# A minibinder against a Dyadobacter alkalitolerans response regulator

The target was a response regulator from Dyadobacter alkalitolerans.

Target sequence: MFIKTLLKMHILIAEDDQDDQEIIKLALDRLDVNISLKMVENGQQALDYLSLLADDQLPCMAILDMNMPVMNGLQTLELMNAQQRCKQIPKVIFSTSDSADYKAKSLDHGAVDYVVKPLSLKEFVVCLDKMIDYCRGK

Starting binder sequence: MMTEDEVDDKIEQFTAAARDLGYSEDEIAEMLAEILDGRPIDSPEGRRELAEGARYRLKRLREARARQ

Here is the predicted structure of the unmutated complex.
């Protein structure tokens, strides 16, 4: 018997800065989307969380801040992509830096995008809205 | 919900902090105008956007300066 799931889609967000966590929550509240958040504070917590999930409970995408303690966004990206069950999760690196080197490394290791945090809140909301299109099956 | 006085305090804090980071008065005025995005400053929406957007912008400006 197949159980039809009514599981609400969710986004995994790894972000250690509490102000940026609050801003992300604010931005999603401004967007009229039916998507939940799982917020963790570093890459290790992200991997630990994913290890607790069944395959059909995996997030529809992950947003990984580049600069985090313990395990940064690029390291997290690489470790997720080394696991077959996590390889299909769209992963976006979210960074304050426009480093061409980090962008190239992120894309080469399978991030679907490398996004520089915009200077304005208005643009941040627009940017987040575009990112969550990966959860919408585009 | 923020009061008008709390909004004004945050705008003054933004202006002072941006000035301390080396931004000109013209640059600061442009940033505030961009944040407001045509909303009347004397509306609840305009005041909330200005306060929240100023907080966000200042955080980004400080991060940019720290990389220099």
């Amino acid at each position: 018997m197949f159980i039809k799931t009514l599981l609400k889609m969710h986004i995994l967000i790894a972000e250690d800065d509490q102000d940026d966590q609050e801003i992300i929550k604010l931005a999603l509240d401004r967007l009229d989307v039916n998507i939940s958040l799982k917020m963790v504070e570093n890459g290790q917590q992200a991997l630990d969380y994913l290890s607790l999930l069944a395959d059909d409970q995996l997030p529809c995408m992950a947003i990984l801040d580049m600069n985090m303690p313990v395990m940064n966004g690029l390291q997290t990206l690489e470790l997720m992509n080394a696991q077959q069950r996590c390889k299909q999760i769209p992963k976006v690196i979210f960074s304050t830096s426009d480093s061409a080197d980090y962008k190239a490394k992120s894309l080469d290791h399978g991030a679907v995008d490398y996004v520089v945090k915009p200077l304005s809140l208005k643009e941040f909301v627009v940017c987040l809205d575009k990112m969550i299109d990966y959860c919408r099956g585009k | 919900m923020m009061t008008e006085d709390e909004v004004d305090d945050k705008i003054e804090q933004f202006t002072a902090a941006a000035r301390d980071l080396g931004y000109s008065e013209d640059e600061i005025a442009e940033m505030l105008a961009e944040i407001l995005d045509g909303r009347p400053i004397d509306s609840p929406e305009g005041r909330r956007e200005l306060a929240e957007g100023a907080r966000y912008r200042l955080k980004r400006l400080r991060e940019a300066r720290a990389r220099q």

All structures and binding changes described here were predicted by computation, and none was observed experimentally.

## Binder Arg60 and the surrounding charges

The first round made the swap Arg60Lys in the binder's third helix, and predicted binding was reduced relative to the starting design, which remained the baseline. Arg60 had formed a salt bridge with target Asp20 and rested against target Leu119 and Lys117, despite the latter's like charge. The variant could not be placed reliably on the target. Since lysine kept the positive charge, arginine's reach or its broad hydrogen-bonding guanidinium group probably mattered.

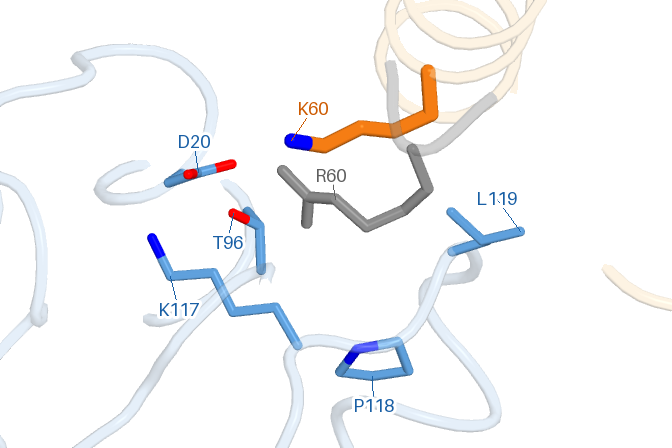
Arg60Lys, with the old side chain in gray, the new one in orange, and target residues including Asp20, Lys117 and Leu119 in blue. Here and below, any dashes link polar atoms that lie close in one sampled model; a bond that most other predictions lack is treated as absent in the text.

Round two combined Asp37Leu, Glu49Ala, Glu63Arg and Arg67Gly, and came out behind in the prediction. Binder Asp37, in a loop, had paired with target Lys122, and binder Glu49 with target Arg30. Farther along the third helix, Arg67 had hydrogen-bonded to the backbone of target Thr96. Replacing Glu63 might have eased repulsion from target Asp17 and Asp20, but no dependable arrangement emerged, and the four effects could not be separated.

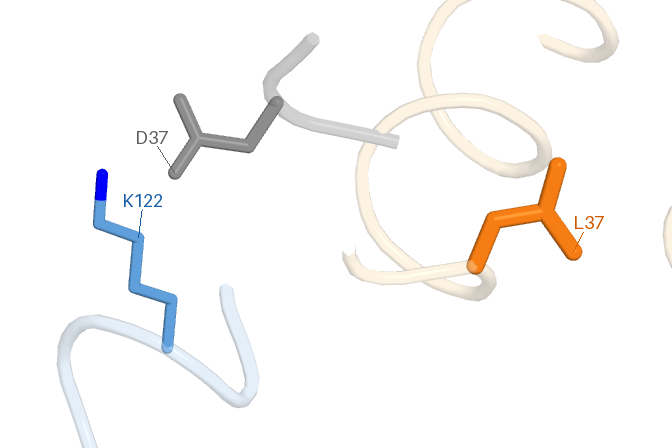
Asp37Leu beside target Lys122, with the variant laid onto the earlier design's pose.

With Arg60Gln and Arg67Phe in round three, predicted affinity was lower. Glutamine could offer hydrogen bonds but no salt bridge to target Asp20, while the phenylalanine side chain had no donor for the backbone of target Thr96. Either loss could have contributed, although the complex was too uncertain to show new contacts.

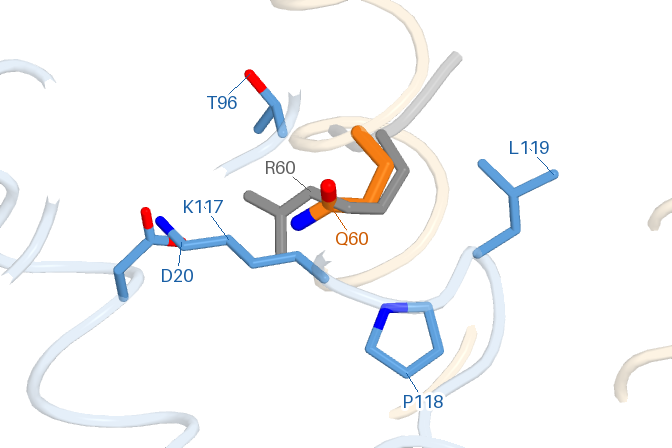
Arg60Gln with target Asp20, Thr96 and Lys117 through Leu119.

Asp37Asn and Glu49Lys, the swaps of round four, were predicted to diminish binding. The first neutralized the partner of target Lys122, and the second put a positive charge where an acid had met target Arg30. The binder's position was unresolved, so lost attraction and added repulsion were only a likely explanation.

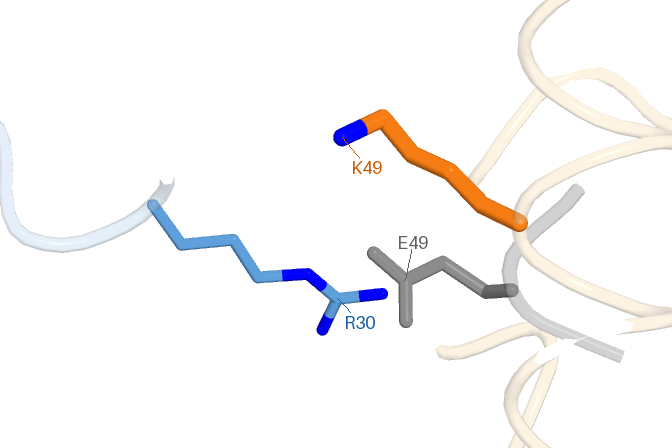
Glu49Lys shown with target Arg30.

Round five tested Arg60Leu alone, which was predicted to be damaging. Leucine might have suited the hydrophobic target Leu119, but it could not replace arginine's bridge to target Asp20, and no well-defined complex resulted. Together with the lysine variant, this suggested that neither charge nor a greasy side chain was sufficient here.

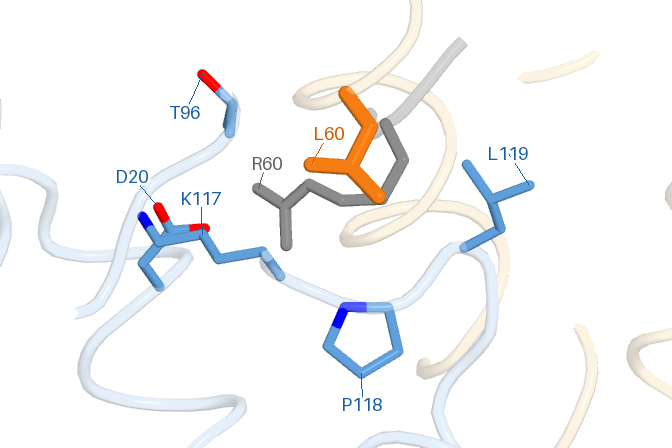
Arg60Leu among target residues including Asp20, Pro118 and Leu119.

In round six, Asp37Trp with Arg60Ala came out behind the baseline in the prediction. A bulky neutral ring replaced the acid facing target Lys122, and a methyl group replaced the long side chain that had reached target Asp20 and Leu119. Both were plausible liabilities, but the model gave no trustworthy placement from which to judge them.

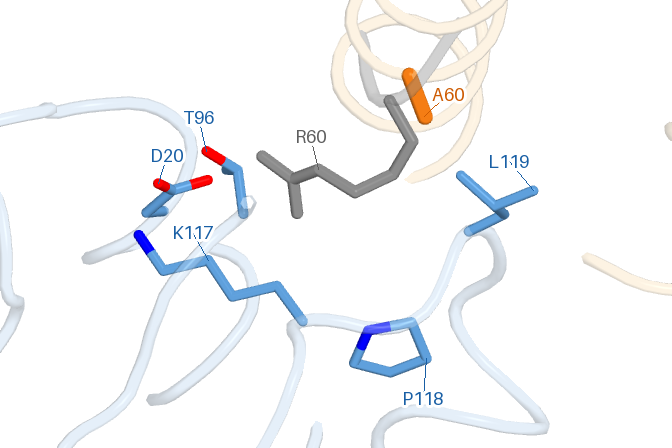
Arg60Ala with target Asp20, Thr96 and Lys117 through Leu119.

## The binder's loop and the patch around target Arg30

Round seven introduced Arg39Ile in the binder's loop, and predicted binding was improved, making this the new baseline. Neither side chain held a persistent contact with the target. The only new feature was that binder Arg48 lay near the like charge of target Arg30, so the contacts did not explain the gain.

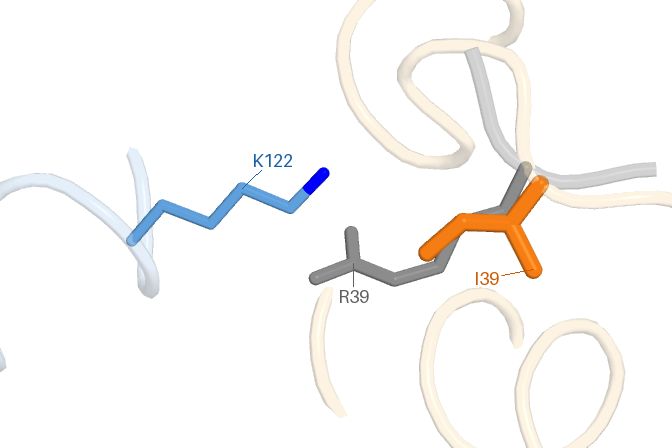
Arg39Ile shown with target Lys122.

Glu25Asp and Glu52Ala followed in round eight and were predicted to boost binding greatly; both were carried forward. Position 25, in the second helix, had no lasting target contact before or after. Glu52 had lain against target Leu26 and bridged to target Arg30, whereas Ala52 nestled against target Glu22 in a shifted pose.

The backbone of binder Gly38 now hydrogen-bonded to target Arg30, and binder Glu49 gained contact with target Leu26 and Leu121. Binder Arg48 was no longer close to that arginine, while binder Tyr56 gave up its packing against target Pro118 and Ser120. The smaller residue at 52 may have let the helix settle more favorably, although that swap was never tested alone.

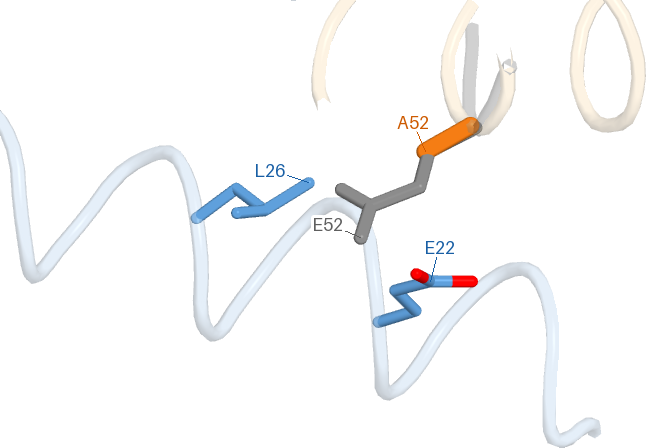
Glu52Ala with target Glu22 and Leu26, the old binder laid onto the new pose.

Round nine brought together Asp37Ser, Gly46Ala, Glu49Arg and Arg57Ile, and predicted affinity was much lower. The swaps removed the acids paired with target Lys122 and Arg30 and altered a side chain resting on target Leu119; binder Gly46 had made no steady contact. No credible binding mode was found. As in round four, a positive residue at 49 may have repelled target Arg30, but other swaps accompanied it both times.

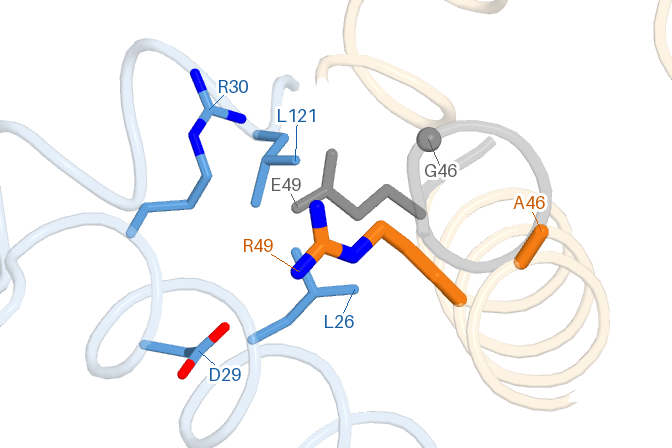
Glu49Arg and Gly46Ala with target Leu26, Asp29, Arg30 and Leu121.

The tenth round's set, Met1Ser, Lys10Arg, Ile35Val and Pro40Asp, came out ahead in the prediction and became the baseline. Pro40 had only grazed target Arg30, and none of the new residues engaged the target consistently. An acid in the loop might have complemented that arginine at a distance, but the contacts offered no clear cause.

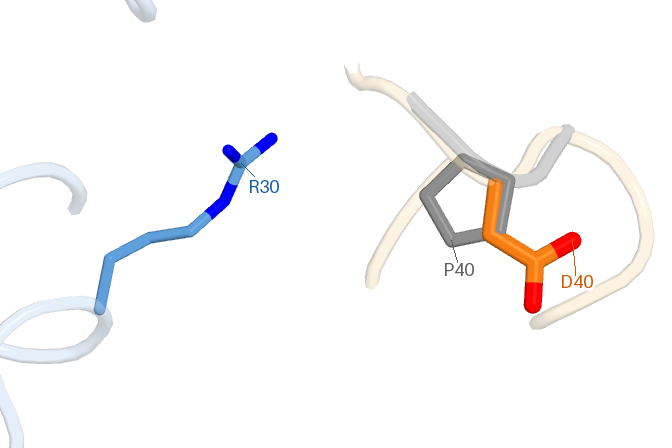
Pro40Asp shown with target Arg30.

## The central helix face and its neighbors

Round eleven applied Tyr56Phe, Arg57Leu, Lys59Ser and Arg60Ile, and predicted binding was sharply reduced. In the baseline, Tyr56 lay against target Asp20, Ile23, Leu119 and Phe124 and hydrogen-bonded to the backbone of target Pro118. Binder Arg57 leaned on target Leu119, and binder Lys59 bridged to target Asp17 and Asp20. By this stage, binder Arg60 hydrogen-bonded to the target backbone at Lys117 and Pro118 while touching Thr96 and Leu119.

The variant could not be positioned with confidence. It kept an aromatic ring and hydrophobic bulk, so the loss of the tyrosine hydroxyl and the charged groups was a reasonable, if unproven, explanation.

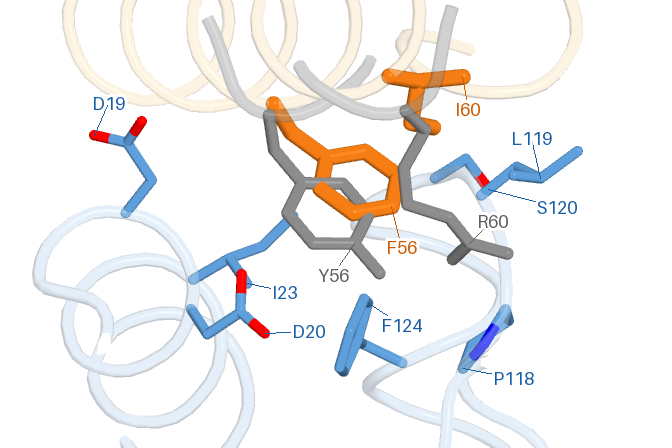
Tyr56Phe and Arg60Ile laid onto the earlier design's pose, with target residues including Asp20, Ile23, Pro118 and Phe124.

After Asp26Glu and Glu34Ser in round twelve, predicted binding was essentially unchanged, and neither swap was kept. Both sat in the binder's second helix. Position 26 had no stable target contact with either acid, and position 34 merely brushed target Ser120 before and after, consistent with a tolerant edge of the interface.

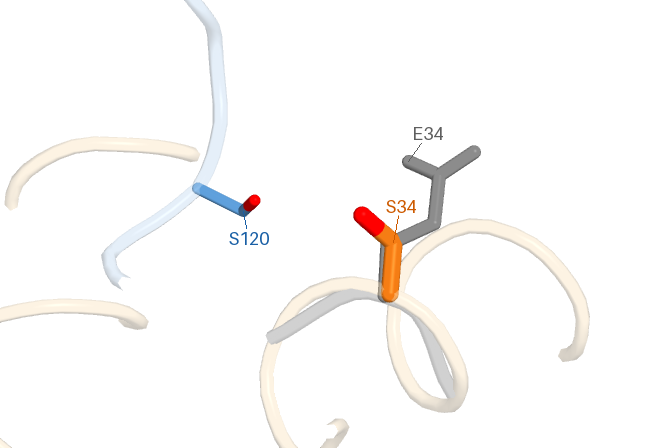
Glu34Ser beside target Ser120.

Arg55Tyr, the single swap of round thirteen, was predicted to be highly damaging. Arg55 had formed salt bridges with target Asp19 and Glu22. Tyrosine still lay against Asp19 and hydrogen-bonded to it, but could pair charges with neither acid, which suggested that this patch needed a cation.

The disturbance also ran along the helix. Binder Tyr56 lost its packing against target Asp20, binder Lys59 its packing against target Asp17, and binder Arg60 its hydrogen bond to the backbone of target Lys117. Binder Glu63 came close to the like charge of target Asp17.

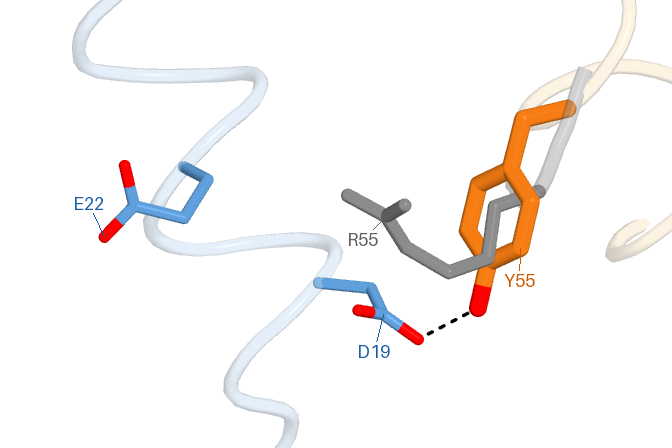
Arg55Tyr with target Asp19 and Glu22.

Round fourteen, with Gly38Arg, Arg55His, Tyr56His and Arg60Glu, came out far behind in the prediction. Histidine, usually neutral, was probably a poor partner for target Asp19 and Glu22 at position 55, and at 56 it offered a smaller ring. Glutamate could not donate arginine's hydrogen bonds to the target backbone, and Arg38 added positive charge where glycine's backbone had met target Arg30. With the complex poorly defined, these remained inferences.

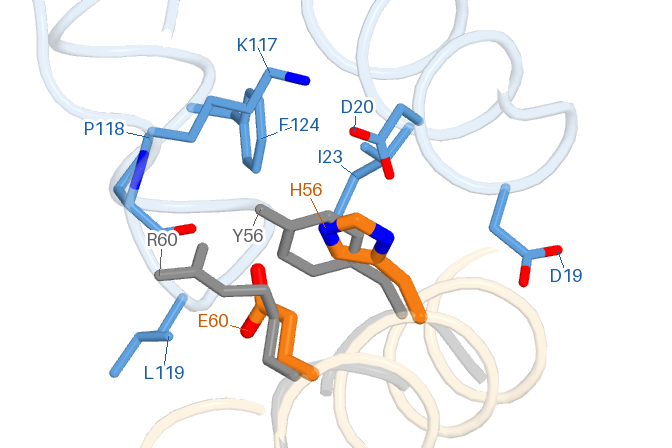
Tyr56His and Arg60Glu overlaid on the earlier design's pose, with target residues including Asp20, Ile23, Lys117 and Leu119.

For Ile39Thr, Ala52Ile, Tyr56Lys and Arg57Met in round fifteen, predicted affinity was far lower. Lysine removed the ring that had covered target Ile23, Leu119 and Phe124, and a branched residue at 52 may have crowded target Glu22. The other swaps altered a faint contact with target Arg30 and a firmer one with target Leu119. No reliable structure was available to apportion the loss.

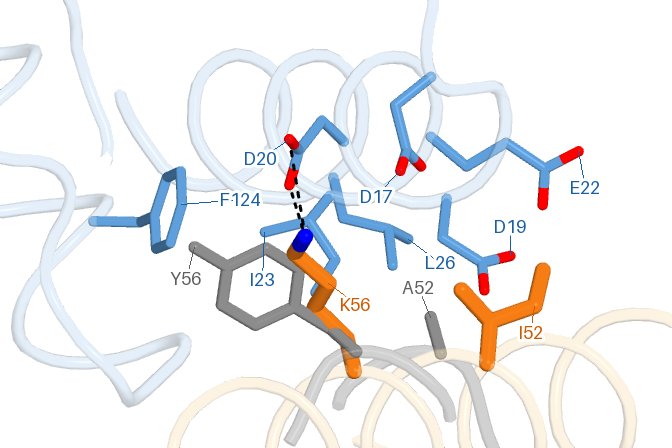
Tyr56Lys and Ala52Ile with target residues including Glu22, Ile23, Leu26 and Phe124.

Round sixteen paired Arg55Ile with Tyr56Arg and was predicted to diminish binding severely. The model did not settle on a placement. An arginine one position along apparently could not make up for removing both the partner of target Asp19 and Glu22 and the ring on the hydrophobic patch. Adjacent residues in a helix point about 100 degrees apart, so their roles seldom transfer.

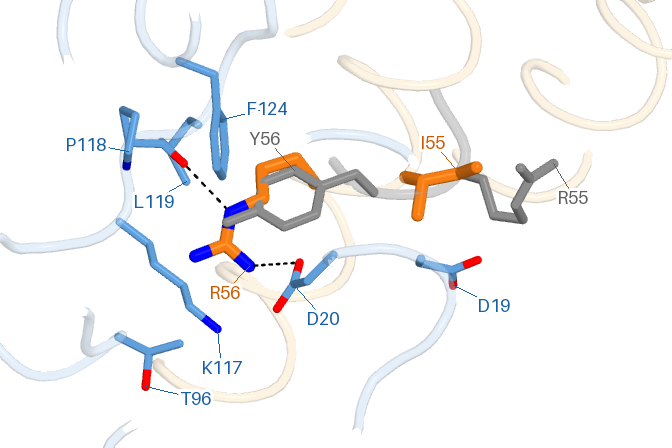
Tyr56Arg and Arg55Ile with target residues including Asp19, Asp20, Leu119 and Phe124.

## The flanks near target Leu26 and Leu119

In round seventeen, Glu34Ser, Glu45Leu, Ala54Leu and Leu61Ala were together predicted to be advantageous, and all four entered the baseline. Ser34 skimmed target Glu123 as well as Ser120, and Leu45 made a new, glancing contact with target Leu26. Binder positions 54 and 61 had no sustained target contact in either form. Because Glu34Ser had been part of a neutral pair earlier, the other swaps may have mattered more, but such light contacts did not establish a cause.

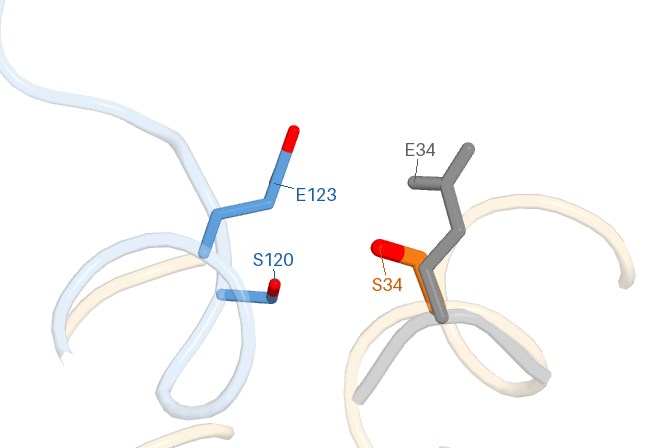
Glu34Ser with target Ser120 and Glu123.

Round eighteen tried Arg48Glu, Glu49Tyr, Arg57Tyr and Arg60His, and predicted binding was greatly reduced. Position 48 lost its faint contacts with target Glu22 and Leu26. Tyr49 lay against target Leu26, Arg30 and Leu121 and hydrogen-bonded to target Asp29, but the salt bridge to Arg30 was gone. Tyr57 maintained contact with target Leu119.

Binder His60 still touched target Thr96 and Leu119, but hydrogen-bonded to target Asp20 in place of the backbone of Lys117 and Pro118. Since much of the packing survived, the lost polar interactions were the likelier cause.

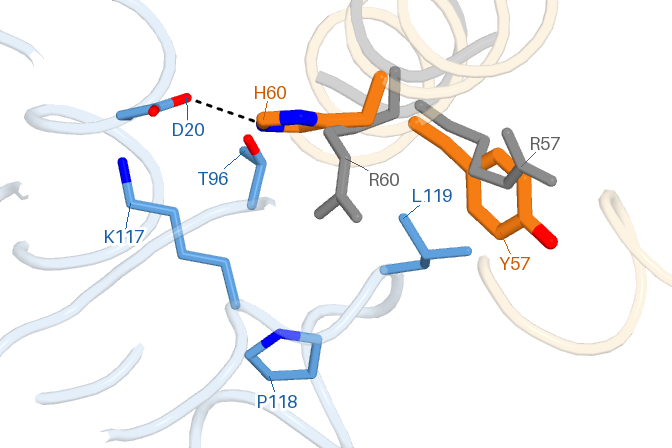
Arg60His and Arg57Tyr with target Asp20, Thr96 and Lys117 through Leu119.

## The interface as a whole

The best design came from round seventeen and was far ahead of the start in the prediction, with a confidently modelled interface. It carried Met1Ser, Lys10Arg, Glu25Asp, Glu34Ser, Ile35Val, Arg39Ile, Pro40Asp, Glu45Leu, Glu52Ala, Ala54Leu and Leu61Ala.

Final binder sequence: SMTEDEVDDRIEQFTAAARDLGYSDDEIAEMLASVLDGIDIDSPLGRRELAAGLRYRLKRAREARARQ

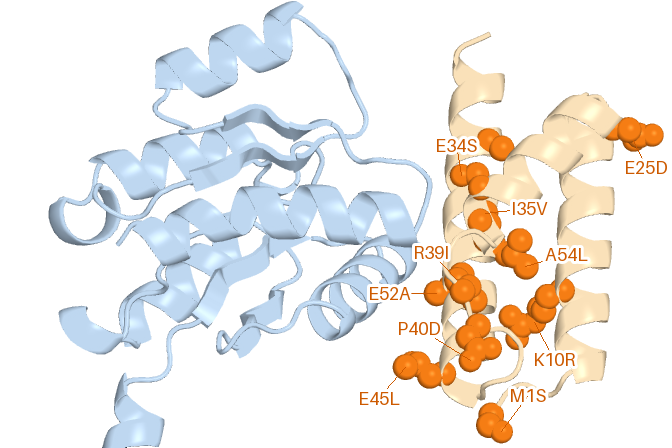
The final complex, with the target in pale blue, the binder in pale orange, and side chains that differ from the start as orange spheres.

The predictions favored a binder whose third helix presented an aromatic residue among long, positive side chains. Single swaps supported Arg55, facing target Asp19 and Glu22, and Arg60, which ended up bonded to the target backbone at Lys117 and Pro118. Contacts and combined swaps pointed to Tyr56 for the hydrophobic patch of target Ile23, Leu119 and Phe124, Lys59 for target Asp17 and Asp20, and a long side chain such as Arg57 against target Leu119.

Around this core, again on combined evidence, they favored acids at binder positions 37 and 49, opposite target Lys122 and Arg30, and a small residue at 52. In the binder's loop, Gly38 offered its backbone to target Arg30, and isoleucine was preferred to arginine at 39, where it finally rested against target Leu121.

The predictions disfavored designs that neutralized or reversed the retained charge pairs, replaced binder Tyr56, or exchanged binder Arg60, even for lysine. The predicted gains came from designs that left those residues intact and adjusted the positions around them.